The target is the plasmid stabilization system protein from Terriglobus roseus.

Target sequence: MAFPIELTRRAERDLAHIAKFVEVQLHQAASDWFVGLTDTILSLRHLPKRGSLVAGKSGRRQLFYGSKPHVYKVIYVVNDTAGKVTILQVRHGARRPIR

Starting nanobody, numbered sequentially along the chain: QVQLVESGGGLVQPGGSLRLSCAASRSLSNRDLVGWYRQAPGKERESVASHIGNLPAAYADSVKGRFTISRDNAKNTVYLQMNSLKPEDTAVYYCTTVRGLFERDSWGQGTQVTVSS

Predicted starting complex, target first:
């Protein structure tokens, strides 16, 4: 079954900040780039458990979008009982941790 | 709301191939998330394949390497190429589309695929 997407207030603010960053800091192709981020979020309506589990964060999953230097993580949970996906935050991807 | 009509189902022997088509009543674009679901008797509906924009298509593990989702936006059509079919692929297959995080998904009526010797 397709999973409805729900965004937390934090995730909404994250997307607003990223949209502003794209508008101000990136050149003409920036709107297409941001659409790819929102496409990534929408894609979680299908096969939402394909995202990797976040180490040390029970039940949280992540998908990555973008390429260096602008890689972002979509952090979310899948609620099988409620049949929905909740986007918790979207943040700039740090370098892959060694630990 | 878009209307979707699936076709191309049928009876096929194990190892065979089928190509499902899904005709949409409106123009499709790269902004549309398209997908295929299936439901076997007595089982819950499961996602099989999906695609949006320039992202890689996503597939259920049970069909990776055998099924390919594609689309022809000029013909408002979504496809599912199913190769190396197995009896466990027997199900009603449904096409879906949605454009936007808060929109309702559109669903077709389904097409039956039966893999049996």
């Amino acid at each position: 079954m397709a999973f409805p997407i729900e965004l937390t207030r934090r995730a909404e603010r994250d997307l607003a900040h990223i949209a502003k960053f794209v508008e101000v800091q990136l050149h003409q192709a920036a709107s297409d780039w941001f659409v790819g981020l929102t496409d990534t979020i929408l894609s979680l309506r299908h096969l939402p458990k394909r995202g990797s589990l976040v180490a040390g964060k029970s039940g949280r999953r992540q998908l990555f979008y973008g390429s260096k230097p602008h890689v972002y993580k979509v952090i979310y949970v899948v609620n099988d009982t409620a049949g929905k996906v909740t986007i918790l935050q979207v943040r700039h991807g740090a370098r892959r941790p060694i630990r | 709301q878009v209307q979707l009509v699936e076709s191309g189902g049928g009876l096929v022997q194990p190892g065979g191939s089928l190509r499902l088509s899904c005709a949409a009543s409106r123009s499709l674009s790269n902004r549309d998330l398209v997908g295929w679901y299936r439901q076997a008797p007595g089982k819950e509906r499961e996602s099989v394949a999906s695609h949006i924009g320039n992202l890689p298509a996503a597939y259920a593990d049970s069909v990776k390497g055998r099924f390919t989702i594609s689309r022809d936006n000029a013909k408002n059509t979504v496809y599912l190429q199913m190769n190396s079919l197995k009896p466990e692929d027997t199900a009603v297959y449904y096409c879906t589309t949605v454009r936007g995080l808060f929109e309702r998904d559109s669903w077709g009526q389904g097409t039956q695929v039966t893999v049996s010797s």

Every structure and effect we discuss comes from computational prediction, and none is measured.

## Round 1: positions 58 and 100

The p.Ala58Tyr + p.Gly100Val variant is predicted to bind far worse than the template, our best design so far, which here is the starting nanobody. Ala58 in CDR2 rests against target Arg50, and Gly100 in CDR3 grazes target Leu42. The variant has no reliable placement on the target. Added bulk could crowd either spot, and we cannot tell which matters.

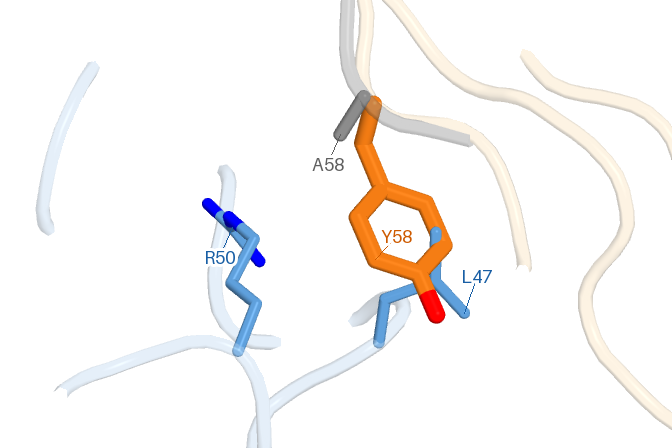
p.Ala58Tyr overlaid on the template's pose near target Leu47 and Arg50, with the old side chain gray, the new one orange and target residues blue. Only one of the repeated predictions is pictured each time, with dashes for its possible hydrogen bonds; the description keeps to bonds found in a majority of the models.

## Round 2: positions 31 and 98

Predicted binding with p.Arg31Leu + p.Val98Thr worsens sharply. Arg31 in CDR1 lies against target Val35 and forms a salt bridge with Asp39, while Val98 in CDR3 meets target Leu42 and Arg45. Leucine removes the charge, and threonine makes a nonpolar contact more polar. Either might explain why the complex becomes uncertain.

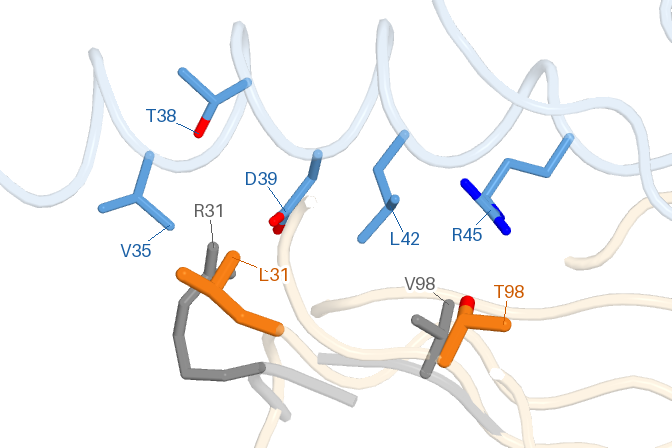
p.Arg31Leu + p.Val98Thr overlaid on the template's pose near target Val35, Asp39, Leu42 and Arg45.

## Round 3: positions 52 and 105

For p.Ile52Val + p.Asp105Ser, predicted affinity is badly compromised. Ile52 in CDR2 contacts target Asp39 and Leu42, and Asp105 in CDR3 pairs with target Arg45. One side chain shortens and the other loses its charge. With no dependable pose, we cannot separate their effects.

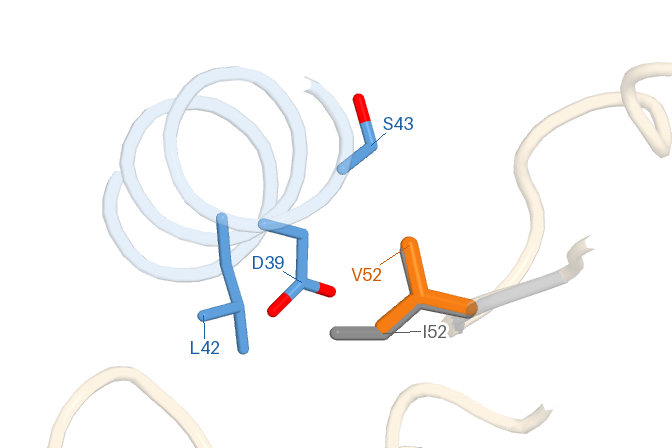
p.Ile52Val overlaid on the template's pose near target Asp39, Leu42 and Ser43.

## Round 4: positions 33 and 34

The p.Leu33Ile + p.Val34Ile variant probably binds far worse, by prediction. In CDR1, Leu33 nestles against target Leu42, Ser43, Arg45 and His46, while Val34 makes no lasting contact. Isoleucine branches closer to the backbone than leucine, which may spoil that fit, though no trustworthy pose shows it.

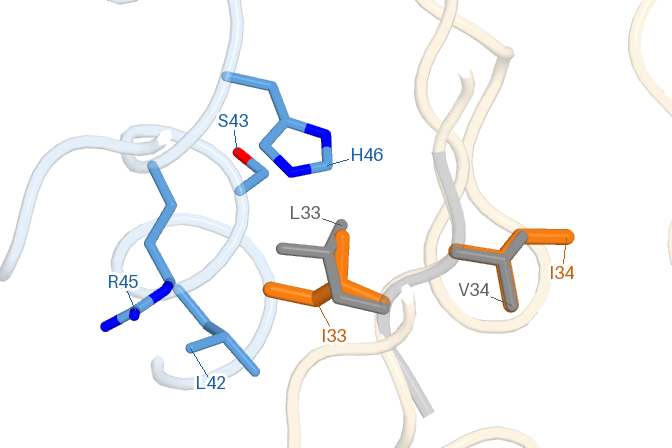
p.Leu33Ile + p.Val34Ile overlaid on the template's pose near target Leu42, Ser43, Arg45 and His46.

## Round 5: positions 34 and 100

Modelled binding with p.Val34Arg + p.Gly100Glu falls steeply. The binder's Val34 and Gly100 have little contact to lose, so contacts do not explain the uncertain complex. The new charged side chains may disturb the nanobody's own loops.

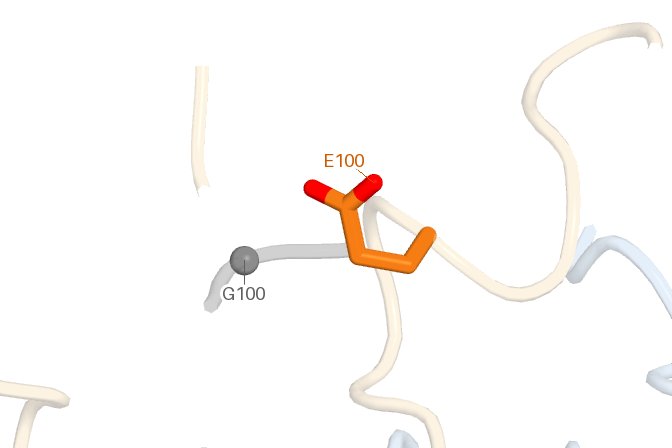
p.Gly100Glu overlaid on the template's pose, with no target residue close enough to draw.

## Round 6: positions 34 and 103

Expected affinity for p.Val34Ser + p.Glu103Gln is much reduced. Glu103 in CDR3 only brushes target Arg45, and the binder's Val34 has no steady partner. The variant finds no convincing pose, and these sparse contacts do not tell us why.

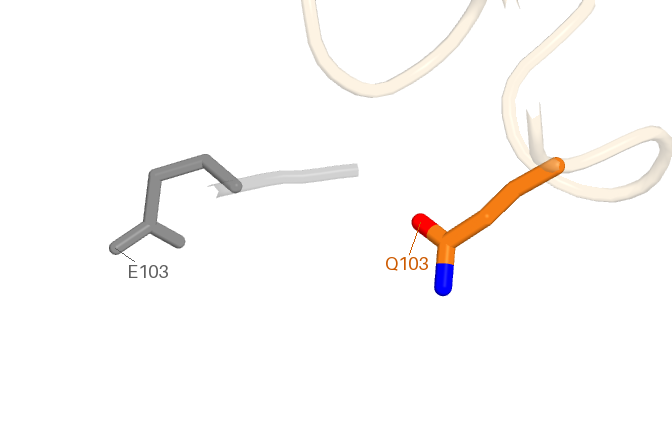
p.Glu103Gln overlaid on the template's pose, with no target residue in drawing range.

## Round 7: positions 52 and 105

The p.Ile52His + p.Asp105Gly variant is predicted to bind much more weakly. Histidine brings a polar ring to the binder position beside target Asp39 and Leu42, and glycine removes the side chain that pairs with target Arg45. The placement is unreliable. As in round 3, the acid at 105 is gone, but position 52 changes too.

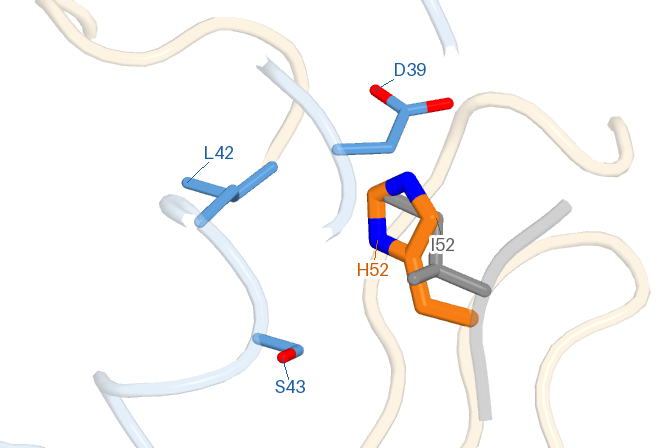
p.Ile52His near target Asp39, Leu42 and Ser43.

## Round 8: positions 33 and 96

Computed binding with p.Leu33Ile + p.Thr96Ser worsens greatly, leaving the pose unresolved. Thr96 in CDR3 only skims target His46, whereas the binder's Leu33 is well engaged. That makes the isoleucine the likelier cause, although it is not tested alone.

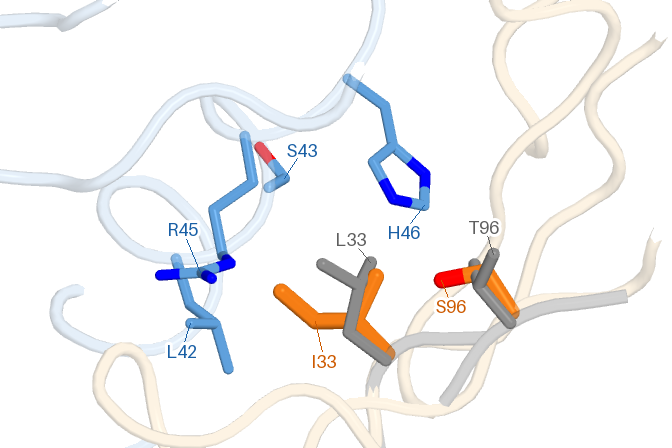
p.Leu33Ile + p.Thr96Ser overlaid on the template's pose near target Leu42, Ser43, Arg45 and His46.

## Round 9: positions 33 and 35

For p.Leu33Arg + p.Gly35Asn, predicted affinity drops a long way. Arginine puts a positive charge where the binder's Leu33 meets target Leu42 and Arg45. Asparagine adds bulk where Gly35 in CDR1 just reaches target His46. Repulsion or crowding could explain the lack of a credible pose.

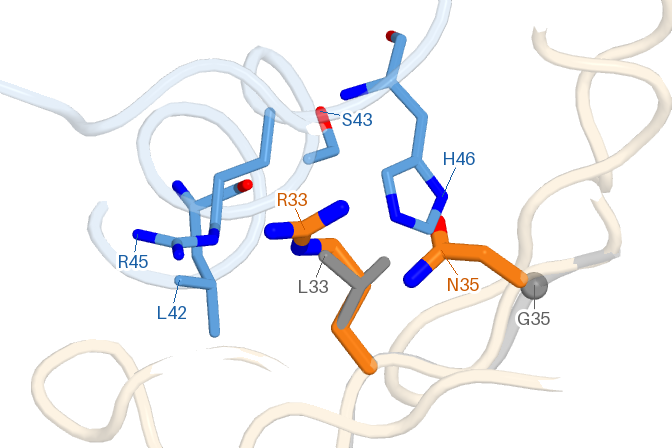
p.Leu33Arg + p.Gly35Asn overlaid on the template's pose near target Leu42, Ser43, Arg45 and His46.

## Round 10: positions 59 and 103

The p.Tyr59Ala + p.Glu103Gln variant is expected to bind far worse, and its position is uncertain. Tyr59 in CDR2 grazes target Leu47, and the binder's Glu103 grazes target Arg45. Such light contacts explain little, though rounds 6 and 10 both remove a negative charge near that arginine.

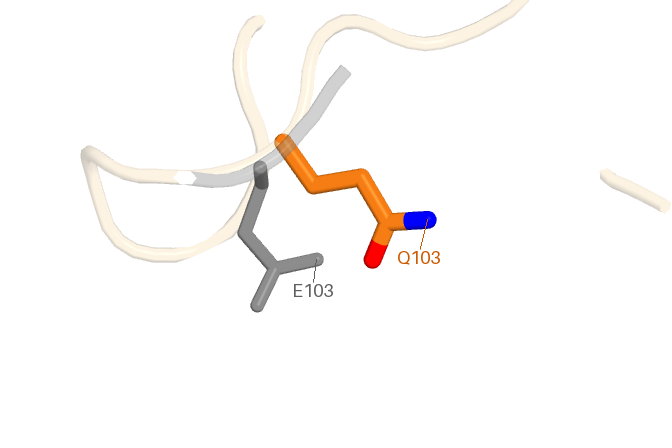
p.Glu103Gln overlaid on the template's pose, with no target residue near enough to show.

## Round 11: positions 31 and 59

Predicted binding with p.Arg31Ala + p.Tyr59Asn deteriorates sharply. Alanine cannot reproduce the binder's salt bridge from Arg31 to target Asp39, and asparagine replaces the ring near target Leu47. The lost bridge is a plausible cause, but there is no firm pose to inspect.

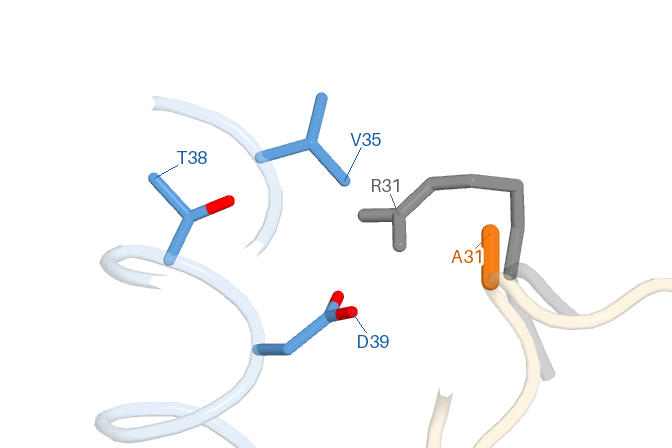
p.Arg31Ala overlaid on the template's pose near target Val35, Thr38 and Asp39.

## Round 12: positions 33 and 101

Modelled affinity for p.Leu33Ile + p.Leu101Ile is severely compromised, and the complex is poorly defined. Leu101 in CDR3 sits against a hydrophobic patch of target Ile5, Ile41 and Leu42. Both substitutions keep side-chain size and move the branch point, so shape may matter. Isoleucine at binder position 33 now accompanies a large loss with three different partners.

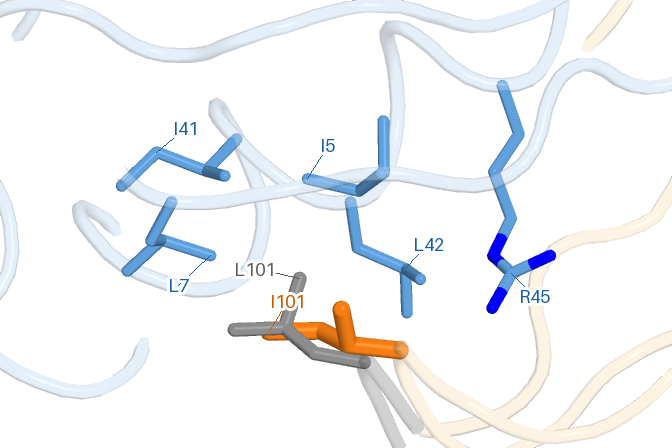
p.Leu101Ile near target Ile5, Leu7, Ile41, Leu42 and Arg45.

## Round 13: positions 31 and 58

The p.Arg31Gln + p.Ala58His variant binds far worse in the prediction, with no settled pose. Glutamine cannot form a salt bridge with target Asp39, and histidine adds a ring beside target Arg50. This echoes earlier losses at both binder positions without distinguishing between them.

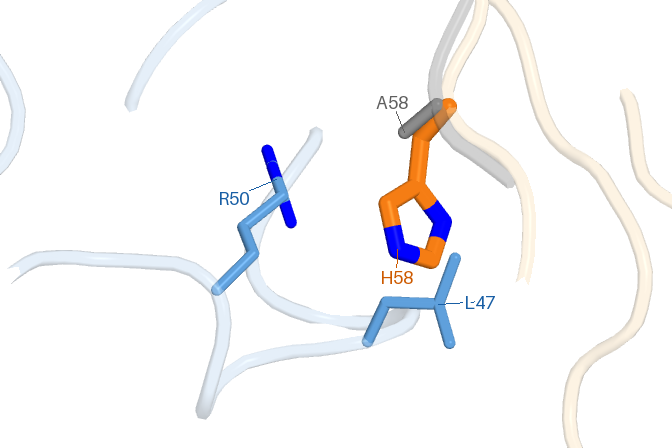
p.Ala58His overlaid on the template's pose near target Leu47 and Arg50.

## Round 14: positions 30 and 54

Predicted binding with p.Asn30Pro + p.Asn54Arg holds about level. Asn30 in CDR1 brushes target Asp39, and proline gives up that touch. Position 54 in CDR2 has no steady partner before or after. Both seem peripheral, and the template stays as it is.

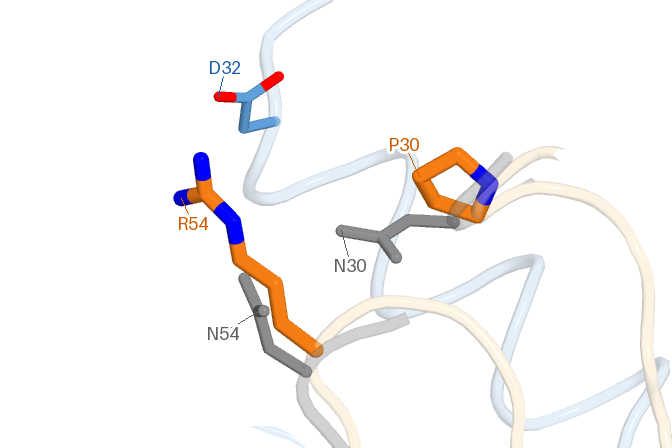
p.Asn30Pro + p.Asn54Arg with target Asp32.

## Round 15: positions 52 and 102

For p.Ile52Val + p.Phe102Tyr, predicted affinity improves. The binder's Val52 keeps the contact with target Asp39 but loses Leu42. In CDR3, Phe102 has no lasting contact, while tyrosine, with its added hydroxyl, lightly reaches target Leu7 and Glu12. These small changes do not clearly explain the gain.

Valine is evidently acceptable here, which turns suspicion in round 3 toward p.Asp105Ser. Both substitutions enter the template.

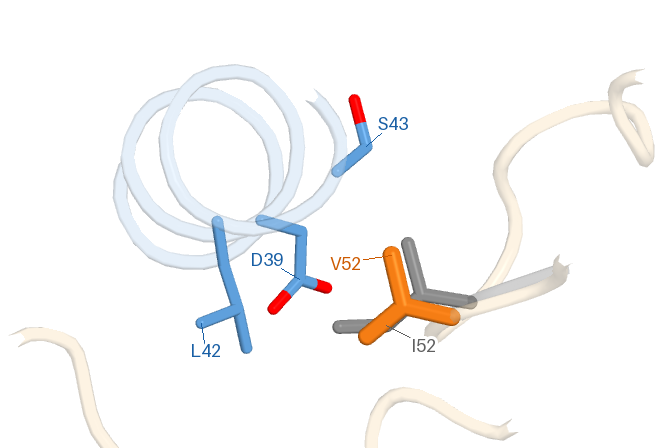
p.Ile52Val near target Asp39, Leu42 and Ser43.

## Round 16: positions 34 and 101

The p.Val34Leu + p.Leu101Trp variant is predicted to bind better than the new template. The binder's Trp101 keeps leucine's contacts with target Ile5, Ile41 and Leu42, and its backbone hydrogen bond to Arg45. It also reaches target Leu7 and Thr38 and forms a backbone-to-backbone hydrogen bond with Ile5.

The binder's Leu34 just touches target His46. Elsewhere, binder Gly100 gains a backbone hydrogen bond to target Arg45, and binder Ser47 loses a hydrogen bond to His46. The broad indole ring plausibly fills the hydrophobic patch more fully, although the substitutions are not separated. We carry both forward.

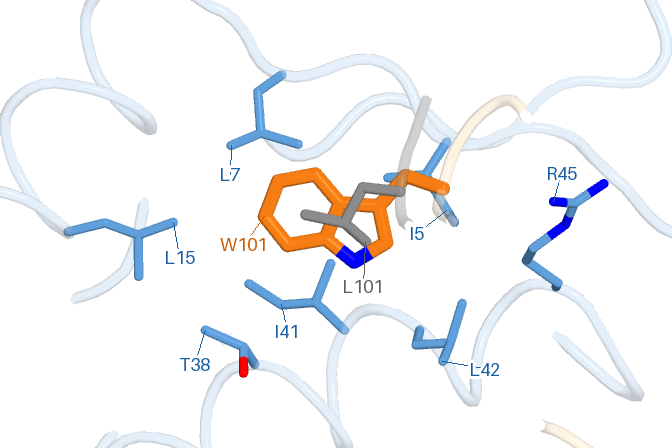
p.Leu101Trp near target Ile5, Leu7, Thr38, Ile41, Leu42 and Arg45.

## Round 17: positions 54 and 105

Predicted binding with p.Asn54Arg + p.Asp105Glu improves on that template. The binder's Arg54 again finds no steady partner. Its Glu105 gives up aspartate's salt bridge with target Arg45, instead lying against target Ala2 and hydrogen bonding to that residue's backbone and to His46.

Binder Ser50 also gains a hydrogen bond to target His46, while Leu33 loses contact with target Ser43 and Trp101 with target Thr38. Glutamate's extra reach is the likelier explanation, since Arg54 appears in the level result of round 14, though on a different background. The original salt bridge therefore seems replaceable. Both substitutions are kept.

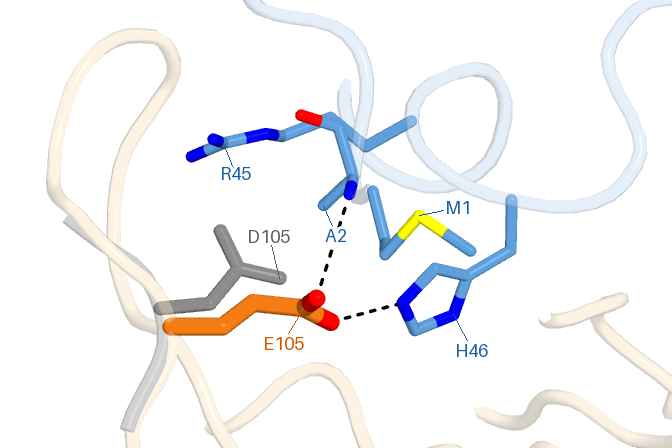
p.Asp105Glu near target Met1, Ala2, Arg45 and His46.

## What this target wants

The best design carries p.Val34Leu + p.Ile52Val + p.Asn54Arg + p.Leu101Trp + p.Phe102Tyr + p.Asp105Glu. It is predicted to bind far better than the starting nanobody, with a confidently modelled interface.

Final sequence: QVQLVESGGGLVQPGGSLRLSCAASRSLSNRDLLGWYRQAPGKERESVASHVGRLPAAYADSVKGRFTISRDNAKNTVYLQMNSLKPEDTAVYYCTTVRGWYERESWGQGTQVTVSS

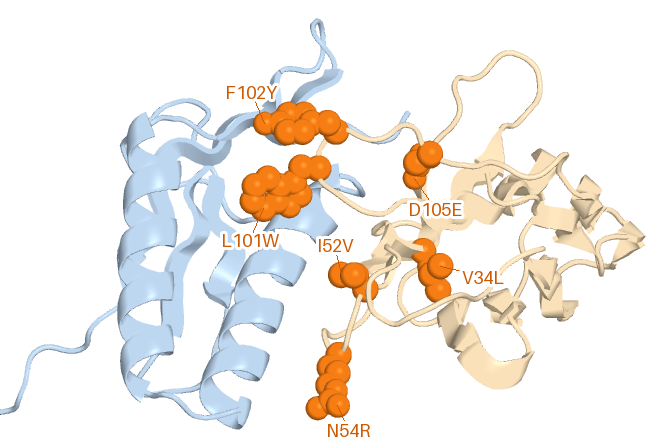
The final complex, with the target pale blue, the binder pale orange and side chains that differ from the start as orange spheres.

Substitutions always come in pairs here, so preferences at single positions remain inferences. The predictions favor a large hydrophobic side chain, tryptophan, at binder position 101, covering target Ile5, Leu7, Ile41 and Leu42, with Tyr102 alongside on Ile5. They favor leucine at binder position 33, against target Leu42, Arg45 and His46, and a compact aliphatic residue at 52, beside target Asp39.

Among polar contacts, they favor binder Arg31 paired with target Asp39, and an acid at 105, preferably glutamate reaching target Ala2 and His46. The CDR3 backbone at Gly100, Trp101 and Glu103 hydrogen bonds to target Arg45. Binder Tyr37, Ser50, Leu55, Val98 and Trp107 also support the modelled interface, though only Val98 is ever varied.

The predictions disfavor variants that remove the charge at binder positions 31, 103 or 105, replace Leu33 or Tyr59, enlarge Ala58 or Gly100, or put a polar residue at 34. Even a swap as mild as leucine to isoleucine deserves caution on this surface.